# Side-chain substitutions in a minibinder against an NlpE C-terminal OB domain-containing protein

## Sequences and site

Target, an NlpE C-terminal OB domain-containing protein from unclassified Acidovorax (possibly a single domain of it): MRWPAMGMAAGLACVLSGCALTGAAGYPPSASRVLAVPADLPTPRLFDCAAASLARMSEASSAWPGIMRRDDAQGLLESGHFPEWNRSGFRMRIERPPGGGEATLTLKAGGAYLADLGAAQAMNDFEAVLRPCIGAAGGGRTQG

Starting minibinder, 79 residues: SEEEFEEDFREFDGYLRRFLRREGLEGEYPELRREGRRLFRKVQSYLRENIPEDEYEEELEEVAEDIVEILLRRRRRRQ

Structure prediction before any mutation:
């Protein structure tokens, strides 16, 4: 009697069908933006602004999770469990090359929130809070 | 399908009623159910296409709670 063949057949059919039907690449809906960052603004300052902005968004709505990962040297900041594909809320990832330059913002709108603001509007709202902080931080370098 | 939607909504509705009772908001149920159905329809096909079946019920419960939060926030903005 060949026990592995019976269990393998049932498991294989489920796995093959499930993977083909998930459409994981399209979920959750996301928005992506390139953020112009002043050339002389160090990544730690950019991420300080992002953290303050996320905290402010979170004060107004529980849809905005706190920071779970911040690595200034690698230029990565993530709110919530960003890498997981199925988490509720407006999860943000901010990436900036270690040598500096422009940053990339990615926002996932998971759960019911995909039908609320959506990713694009949530990103607009976040940028509206972030940009003044970046402007103030970048402009301060002229003092002694 | 519409049959799949109605089955999922029935389960969602159960979670909705339970949550509203827990929060002391039973009087809001007729309005929140009506509005919540519209939001749920936008979300349901996305969830069915993407959430594994063994996680689906837990996801529906979370969605019901989030929809109530969304709708109550929209009410405050309309005031």
């Amino acid at each position: 009697m060949r026990w592995p063949a019976m269990g393998m057949a049932a498991g294989l059919a489920c796995v093959l069908s499930g993977c083909a039907l998930t459409g994981a690449a399209g979920y959750p809906p996301s928005a992506s933006r390139v953020l112009a960052v002043p050339a002389d603004l160090p990544t730690p300052r950019l991420f300080d602004c992002a953290a303050a902005s996320l905290a402010r968004m979170s004060e107004a709505s529980s849809a905005w999770p706190g920071i779970m990962r911040r690595d200034d040297a690698q230029g990565l900041l993530e709110s919530g469990h960003f890498p997981e594909w199925n988490r509720s809320g407006f999860r943000m990832r901010i990436e900036r090359p270690p040598g500096g330059g422009e940053a990339t913002l990615t926002l996932k709108a998971g759960g019911a929130y995909l039908a609320d603001l959506g990713a694009a509007q949530a990103m607009n709202d976040f940028e509206a809070v972030l940009r003044p902080c970046i402007g103030a931080a970048g402009g301060g370098r002229t003092q002694g | 399908s519409e049959e799949e939607f109605e089955e999922d909504f029935r389960e969602f509705d159960g979670y909705l009623r339970r949550f509203l009772r827990r929060e002391g908001l039973e009087g809001e149920y007729p309005e929140l159910r009506r509005e919540g159905r519209r939001l749920f329809r936008k979300v349901q096909s996305y969830l069915r296409e993407n959430i594994p079946e063994d996680e689906y019920e837990e996801e529906l419960e979370e969605v019901a709670e989030d929809i109530v939060e969304i709708l109550l926030r929209r009410r405050r903005r309309r005031q």

The site combines target loops bearing Y27, S62 and W85–S88 with a helical stretch, A112–D116. Binder helix 2 lies against target Y27, P29, L114 and A115, and the following loop meets target W85. Binder helix 3 makes polar contacts with target N86, S88, S62, Y113 and D116.

All structures and binding outcomes here come from computation, not experiment. Substitutions are always in the binder, and each candidate is built from and compared with the reference, the best design up to that point.

## Around target W85 and N86

E49R/I51T/P52R is predicted to bind worse than the starting design. Binder I51 and P52 originally rest against target W85, while E49 only grazes target L21. The candidate has no reliable pose. Polar replacements may cover the tryptophan poorly, but their separate effects are unknown.

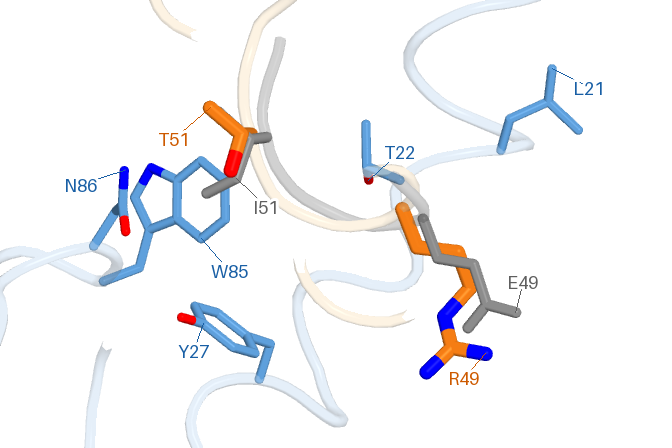
I51T and E49R overlaid on the earlier pose near target L21, Y27 and W85, with old side chains gray, new ones orange and target residues blue. Dashes in these pictures mark polar contacts in a single prediction; only those that persist from model to model count as bonds in the text.

With P52Y alone, the modelled interface deteriorates. The proline's contact with target W85 gives way to an uncertain binding mode. Proline also restricts the backbone, so this arrangement of the loop may depend on its shape or stiffness.

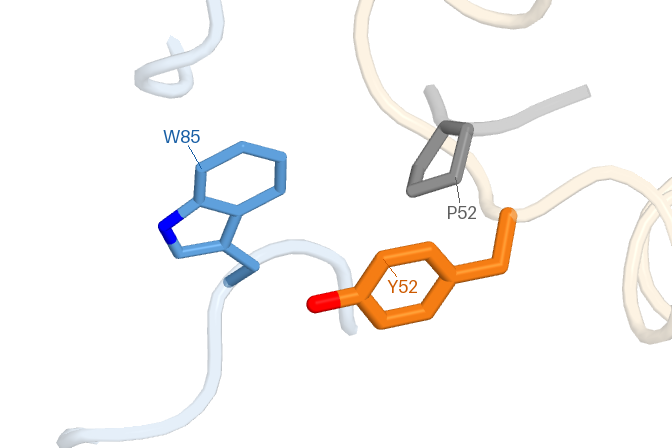
P52Y beside target W85.

E62R leaves predicted binding about the same. The glutamate skims target S88, and the arginine similarly skims target N86. Elsewhere, binder Y46 gains a hydrogen bond to the target G26 backbone, and I51 and I67 meet target Y27 and A112, respectively. Binder L39 leaves target A115 and N50 leaves target W85, so gains and losses may cancel. The starting design remains the reference.

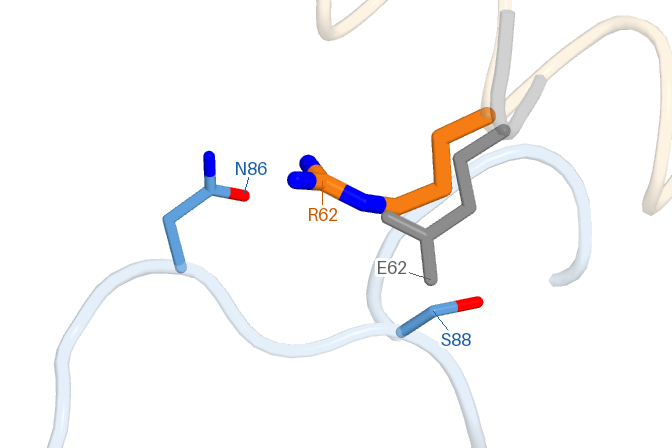
E62R with target N86 and S88.

L39Y/N50Q underperforms in silico. In the reference, binder L39 touches target A115 and N50 sits against target Y27 and W85. Both replacements are larger and could crowd these contacts, although the candidate cannot be placed reliably enough to tell.

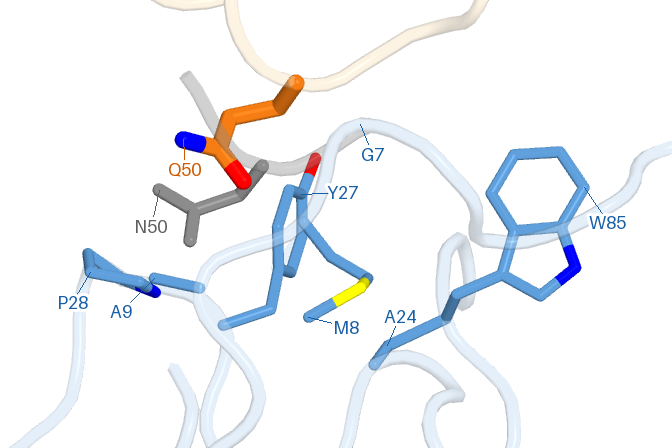
N50Q near target A24, Y27 and W85.

## The helices facing target A112–D116 and Y27

E49Q/E69H/I70K is predicted to bind worse, and its pose is uncertain. Besides altering peripheral E49, it replaces binder E69, which hydrogen-bonds to target S62 and Y113, and I70, which packs against target A112, Y113 and D116. Placing a charged lysine on that partly nonpolar surface is one plausible cost.

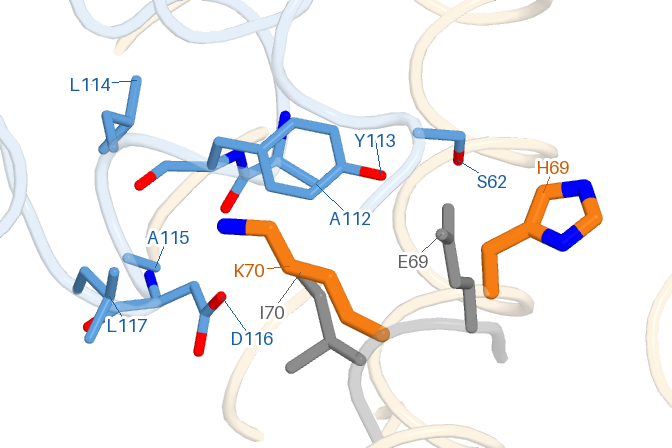
I70K and E69H superimposed on the earlier pose, with target S62, A112, Y113 and D116.

For P52R/R74Y, the modelled interface scores about the same, and neither substitution is kept. Binder R52 has no persistent contact in place of the proline's with target W85, and Y74 exchanges a salt bridge to target D116 for a hydrogen bond. The pose shifts: binder L47 and I51 reach target Y27 and Y46 bonds to the target G26 backbone, while V43 leaves target L114 and N50 leaves target W85. The new contacts may offset the lost ones.

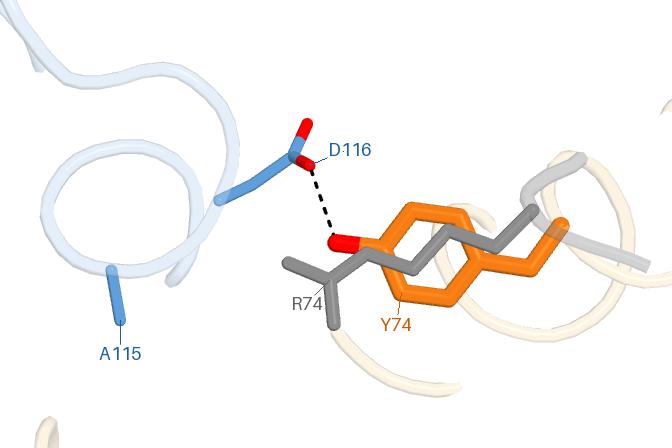
R74Y with target A115 and D116.

The modelled interface deteriorates with V43L/E49Y. Binder V43 normally contacts target L114, whereas E49 hardly reaches target L21. Leucine is longer and branches differently from valine, which could upset the fit, but without a dependable pose neither substitution can be singled out.

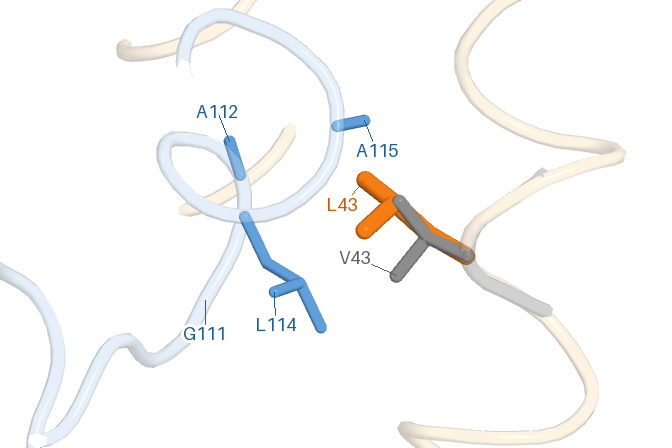
V43L near target A112, L114 and A115.

K42L is predicted to bind much worse. The lysine lies against target A115, and the leucine variant finds no convincing placement. Leucine might seem a natural partner for alanine, so this contact alone does not explain the loss.

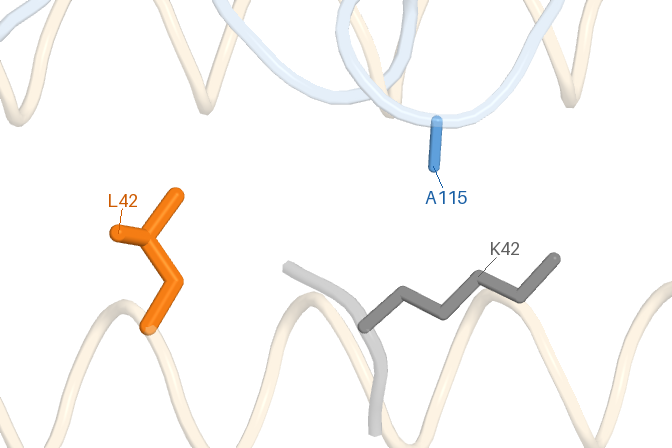
K42L laid over the earlier pose beside target A115.

L39F/L47M/E69N underperforms by a wide margin in silico. It enlarges the binder residue on target A115, alters one at the fringe of target Y27, and shortens the hydrogen-bond partner of target S62 and Y113. The resulting pose is unreliable, and any of these changes could contribute.

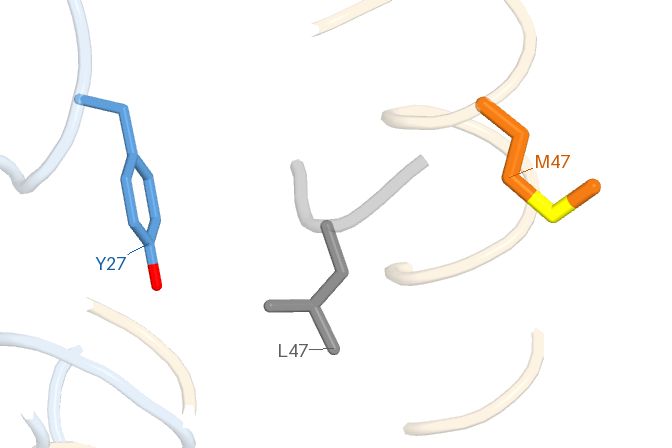
L47M overlaid on the earlier pose next to target Y27.

## The target Y27–W85 surface and its surroundings

E59L is predicted to bind much better and becomes the reference. The glutamate hydrogen-bonds to target N86, whereas the leucine packs against target Y27, W85 and N86. A nonpolar side chain probably suits these aromatic rings better than a carboxylate, which is costly to shield from water.

The binder also repositions. Its L47 and I51 settle against target Y27, and Y46 bonds to the target G26 backbone, while K42, V43 and N50 lose their respective contacts with target A115, L114 and W85. Similar rearrangements accompany P52R/R74Y without a predicted gain, which points to the leucine's own packing as the benefit.

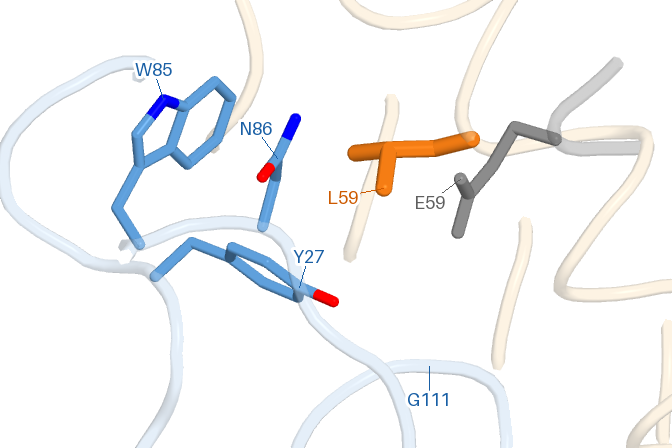
E59L among target Y27, W85, N86 and G111.

P52Y/E62R/E69M outperforms this reference in silico, and all three substitutions are carried forward. Binder P52, by now against target G23, becomes a tyrosine that only brushes target T22 and G23. Position 62 keeps its packing on target S88 but moves its hydrogen bond from the backbone of S88 to that of N86. Binder M69 gives up the glutamate's bond to target S62 and makes only slight contact with S62 and Y113.

These contacts do not clearly explain the gain. In the starting design, P52Y alone is unfavorable and E62R neutral, so their effects may depend on the new pose or on the accompanying substitutions.

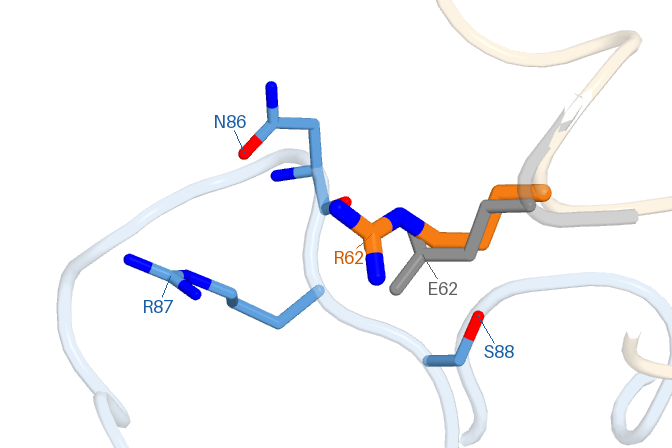
E62R with target N86, R87 and S88.

With L39F/V63I/R74M, the modelled interface deteriorates sharply and the pose becomes uncertain. Bulk is added at binder 39, on target A115, and at binder 63, just touching target A112. Methionine also cannot keep the salt bridge from binder R74 to target D116. Crowding and lost polar pairing are both possible causes.

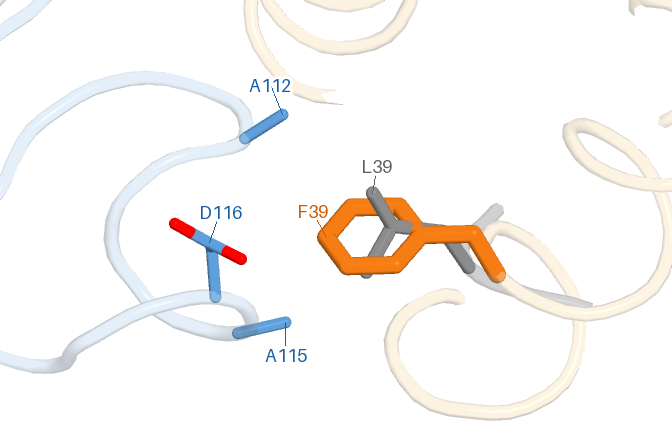
L39F superimposed on the earlier pose near target A112, A115 and D116.

I51L/R75L is predicted to bind better and becomes the new reference. Binder I51 contacts target Y27, while L51 extends that packing to target A24 and W85. Position 75 has no lasting target contact before or after. The leucine at 51 is therefore the likelier contributor, although it is not tested alone.

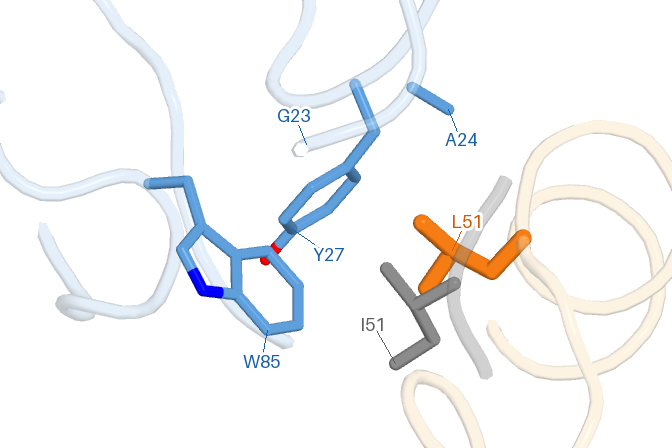
I51L with target G23, A24, Y27 and W85.

L51F underperforms heavily in silico. Phenylalanine keeps the contact with target Y27 but loses those with A24 and W85. The pose shifts, and binder N50 parts from target G26. The rigid ring apparently fits this space less well than leucine, suggesting that shape matters as well as hydrophobicity.

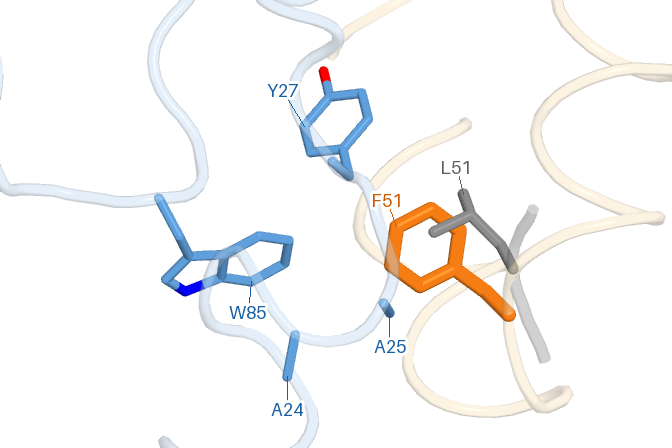
L51F near target A24, Y27 and W85.

## Helix 3 along target W85–S88 and G111

V43I/L59F/R62S is predicted to bind far worse and yields no trustworthy pose. It enlarges binder V43, now against target A112, and puts a ring in place of L59 on target Y27, W85 and N86. It also removes binder R62, which bonds to the target N86 backbone and packs on S88. Any relief from separating that arginine from the like-charged target R87 appears insufficient.

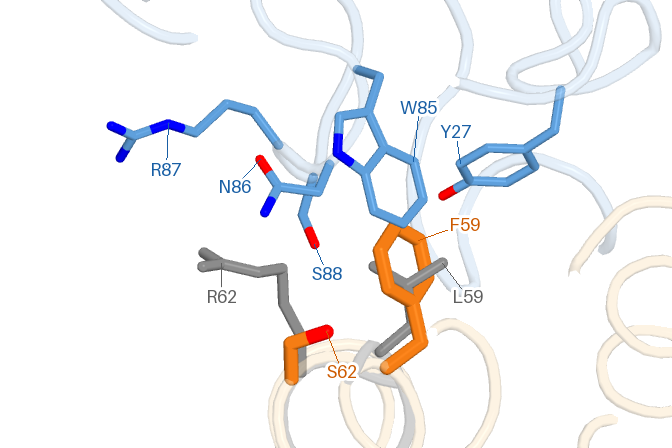
L59F and R62S overlaid on the earlier pose, with target Y27 and W85–S88.

The modelled interface deteriorates with E58Y. The glutamate lies against target W85 and hydrogen-bonds to N86, while the tyrosine merely packs on N86. Binder R62 also loses its bond to the target N86 backbone. The glutamate thus seems to support a local polar network that the ring disrupts.

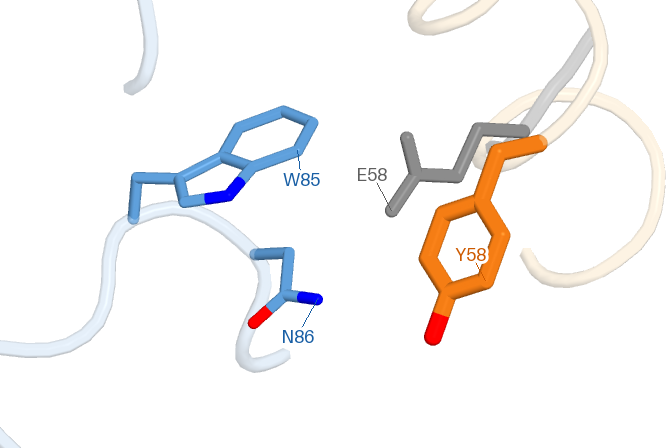
E58Y with target W85 and N86.

E58D/L59E/R74E underperforms substantially in silico. The shorter binder D58 no longer holds target W85 or N86. Binder E59 packs on and hydrogen-bonds to target Y27, but lacks the leucine's contacts with W85 and N86. Binder E74 loses the salt bridge to target D116, whose charge it now shares. Binder R62 is no longer close to target R87, but that apparently does not compensate for these losses.

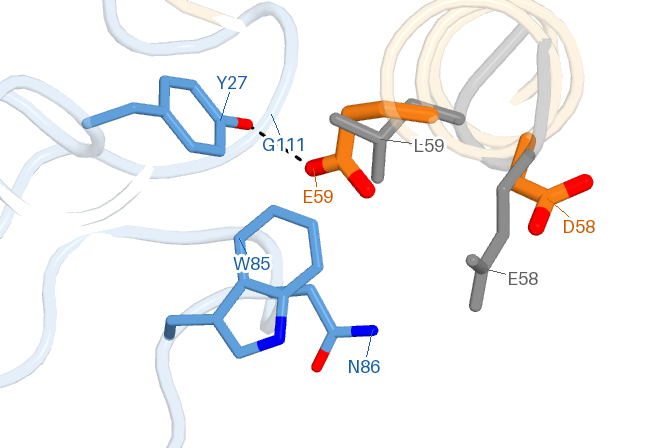
L59E and E58D, with the old binder laid onto the new pose, near target Y27, W85 and N86.

V63W is predicted to bind much worse. The valine sits against target G111, which has no side chain and so allows a close approach. Tryptophan is probably too large for this gap, though the candidate's pose is too uncertain to confirm a clash.

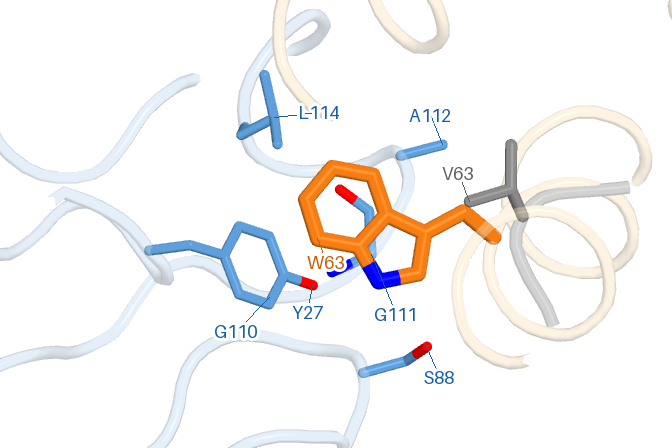
V63W superimposed on the earlier pose near target S88, G111 and A112.

## The resulting interface

The best design carries I51L/P52Y/E59L/E62R/E69M/R75L. It has a confidently modelled interface and is predicted to bind much better than the starting design.

Its sequence: SEEEFEEDFREFDGYLRRFLRREGLEGEYPELRREGRRLFRKVQSYLRENLYEDEYEELLERVAEDIVMILLRRLRRRQ

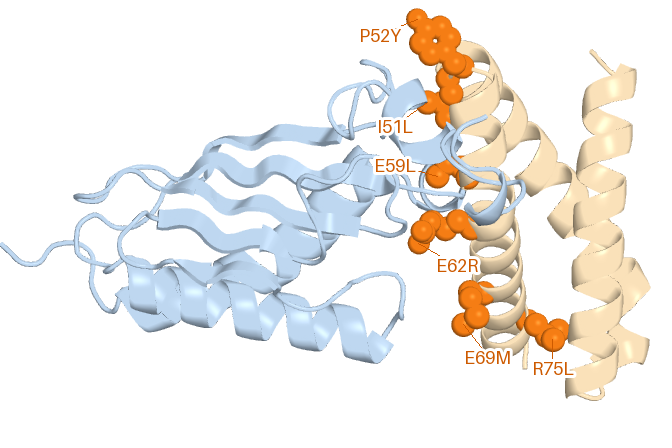
The whole final complex, with the target pale blue, the binder pale orange and side chains that differ from the start as orange spheres.

The predictions favor medium-sized aliphatic side chains on target Y27 and W85. Leucine at binder 59 has the clearest support, followed by leucine at 51, with L47 adding to the packing. Binder Y46 covers target Y27, P29 and L114 while bonding to the G26 backbone. Along target G111–A115, the model retains compact nonpolar residues at binder L39, V43, V63, I67 and I70, although most are not tested individually.

Polar contacts border this packing. Binder E58 and R62 engage target N86, D66 bonds to target S88 and the A112 backbone, and R73 and R74 form salt bridges with target D116. A hydrogen-bonding tyrosine at 74 is tolerated in one combination, while the preferences at 52 and 69 remain unresolved.

The predictions argue against a carboxylate at 59, leucine in place of K42, and the aromatic residues tried at 51, 58 and 63. Larger rings at 39 or 59 and an acid at 74 are also suspect, though seen only in combinations. Overall, the modelled target favors closely fitting nonpolar side chains over added bulk, with polar partners kept for N86, S88 and D116.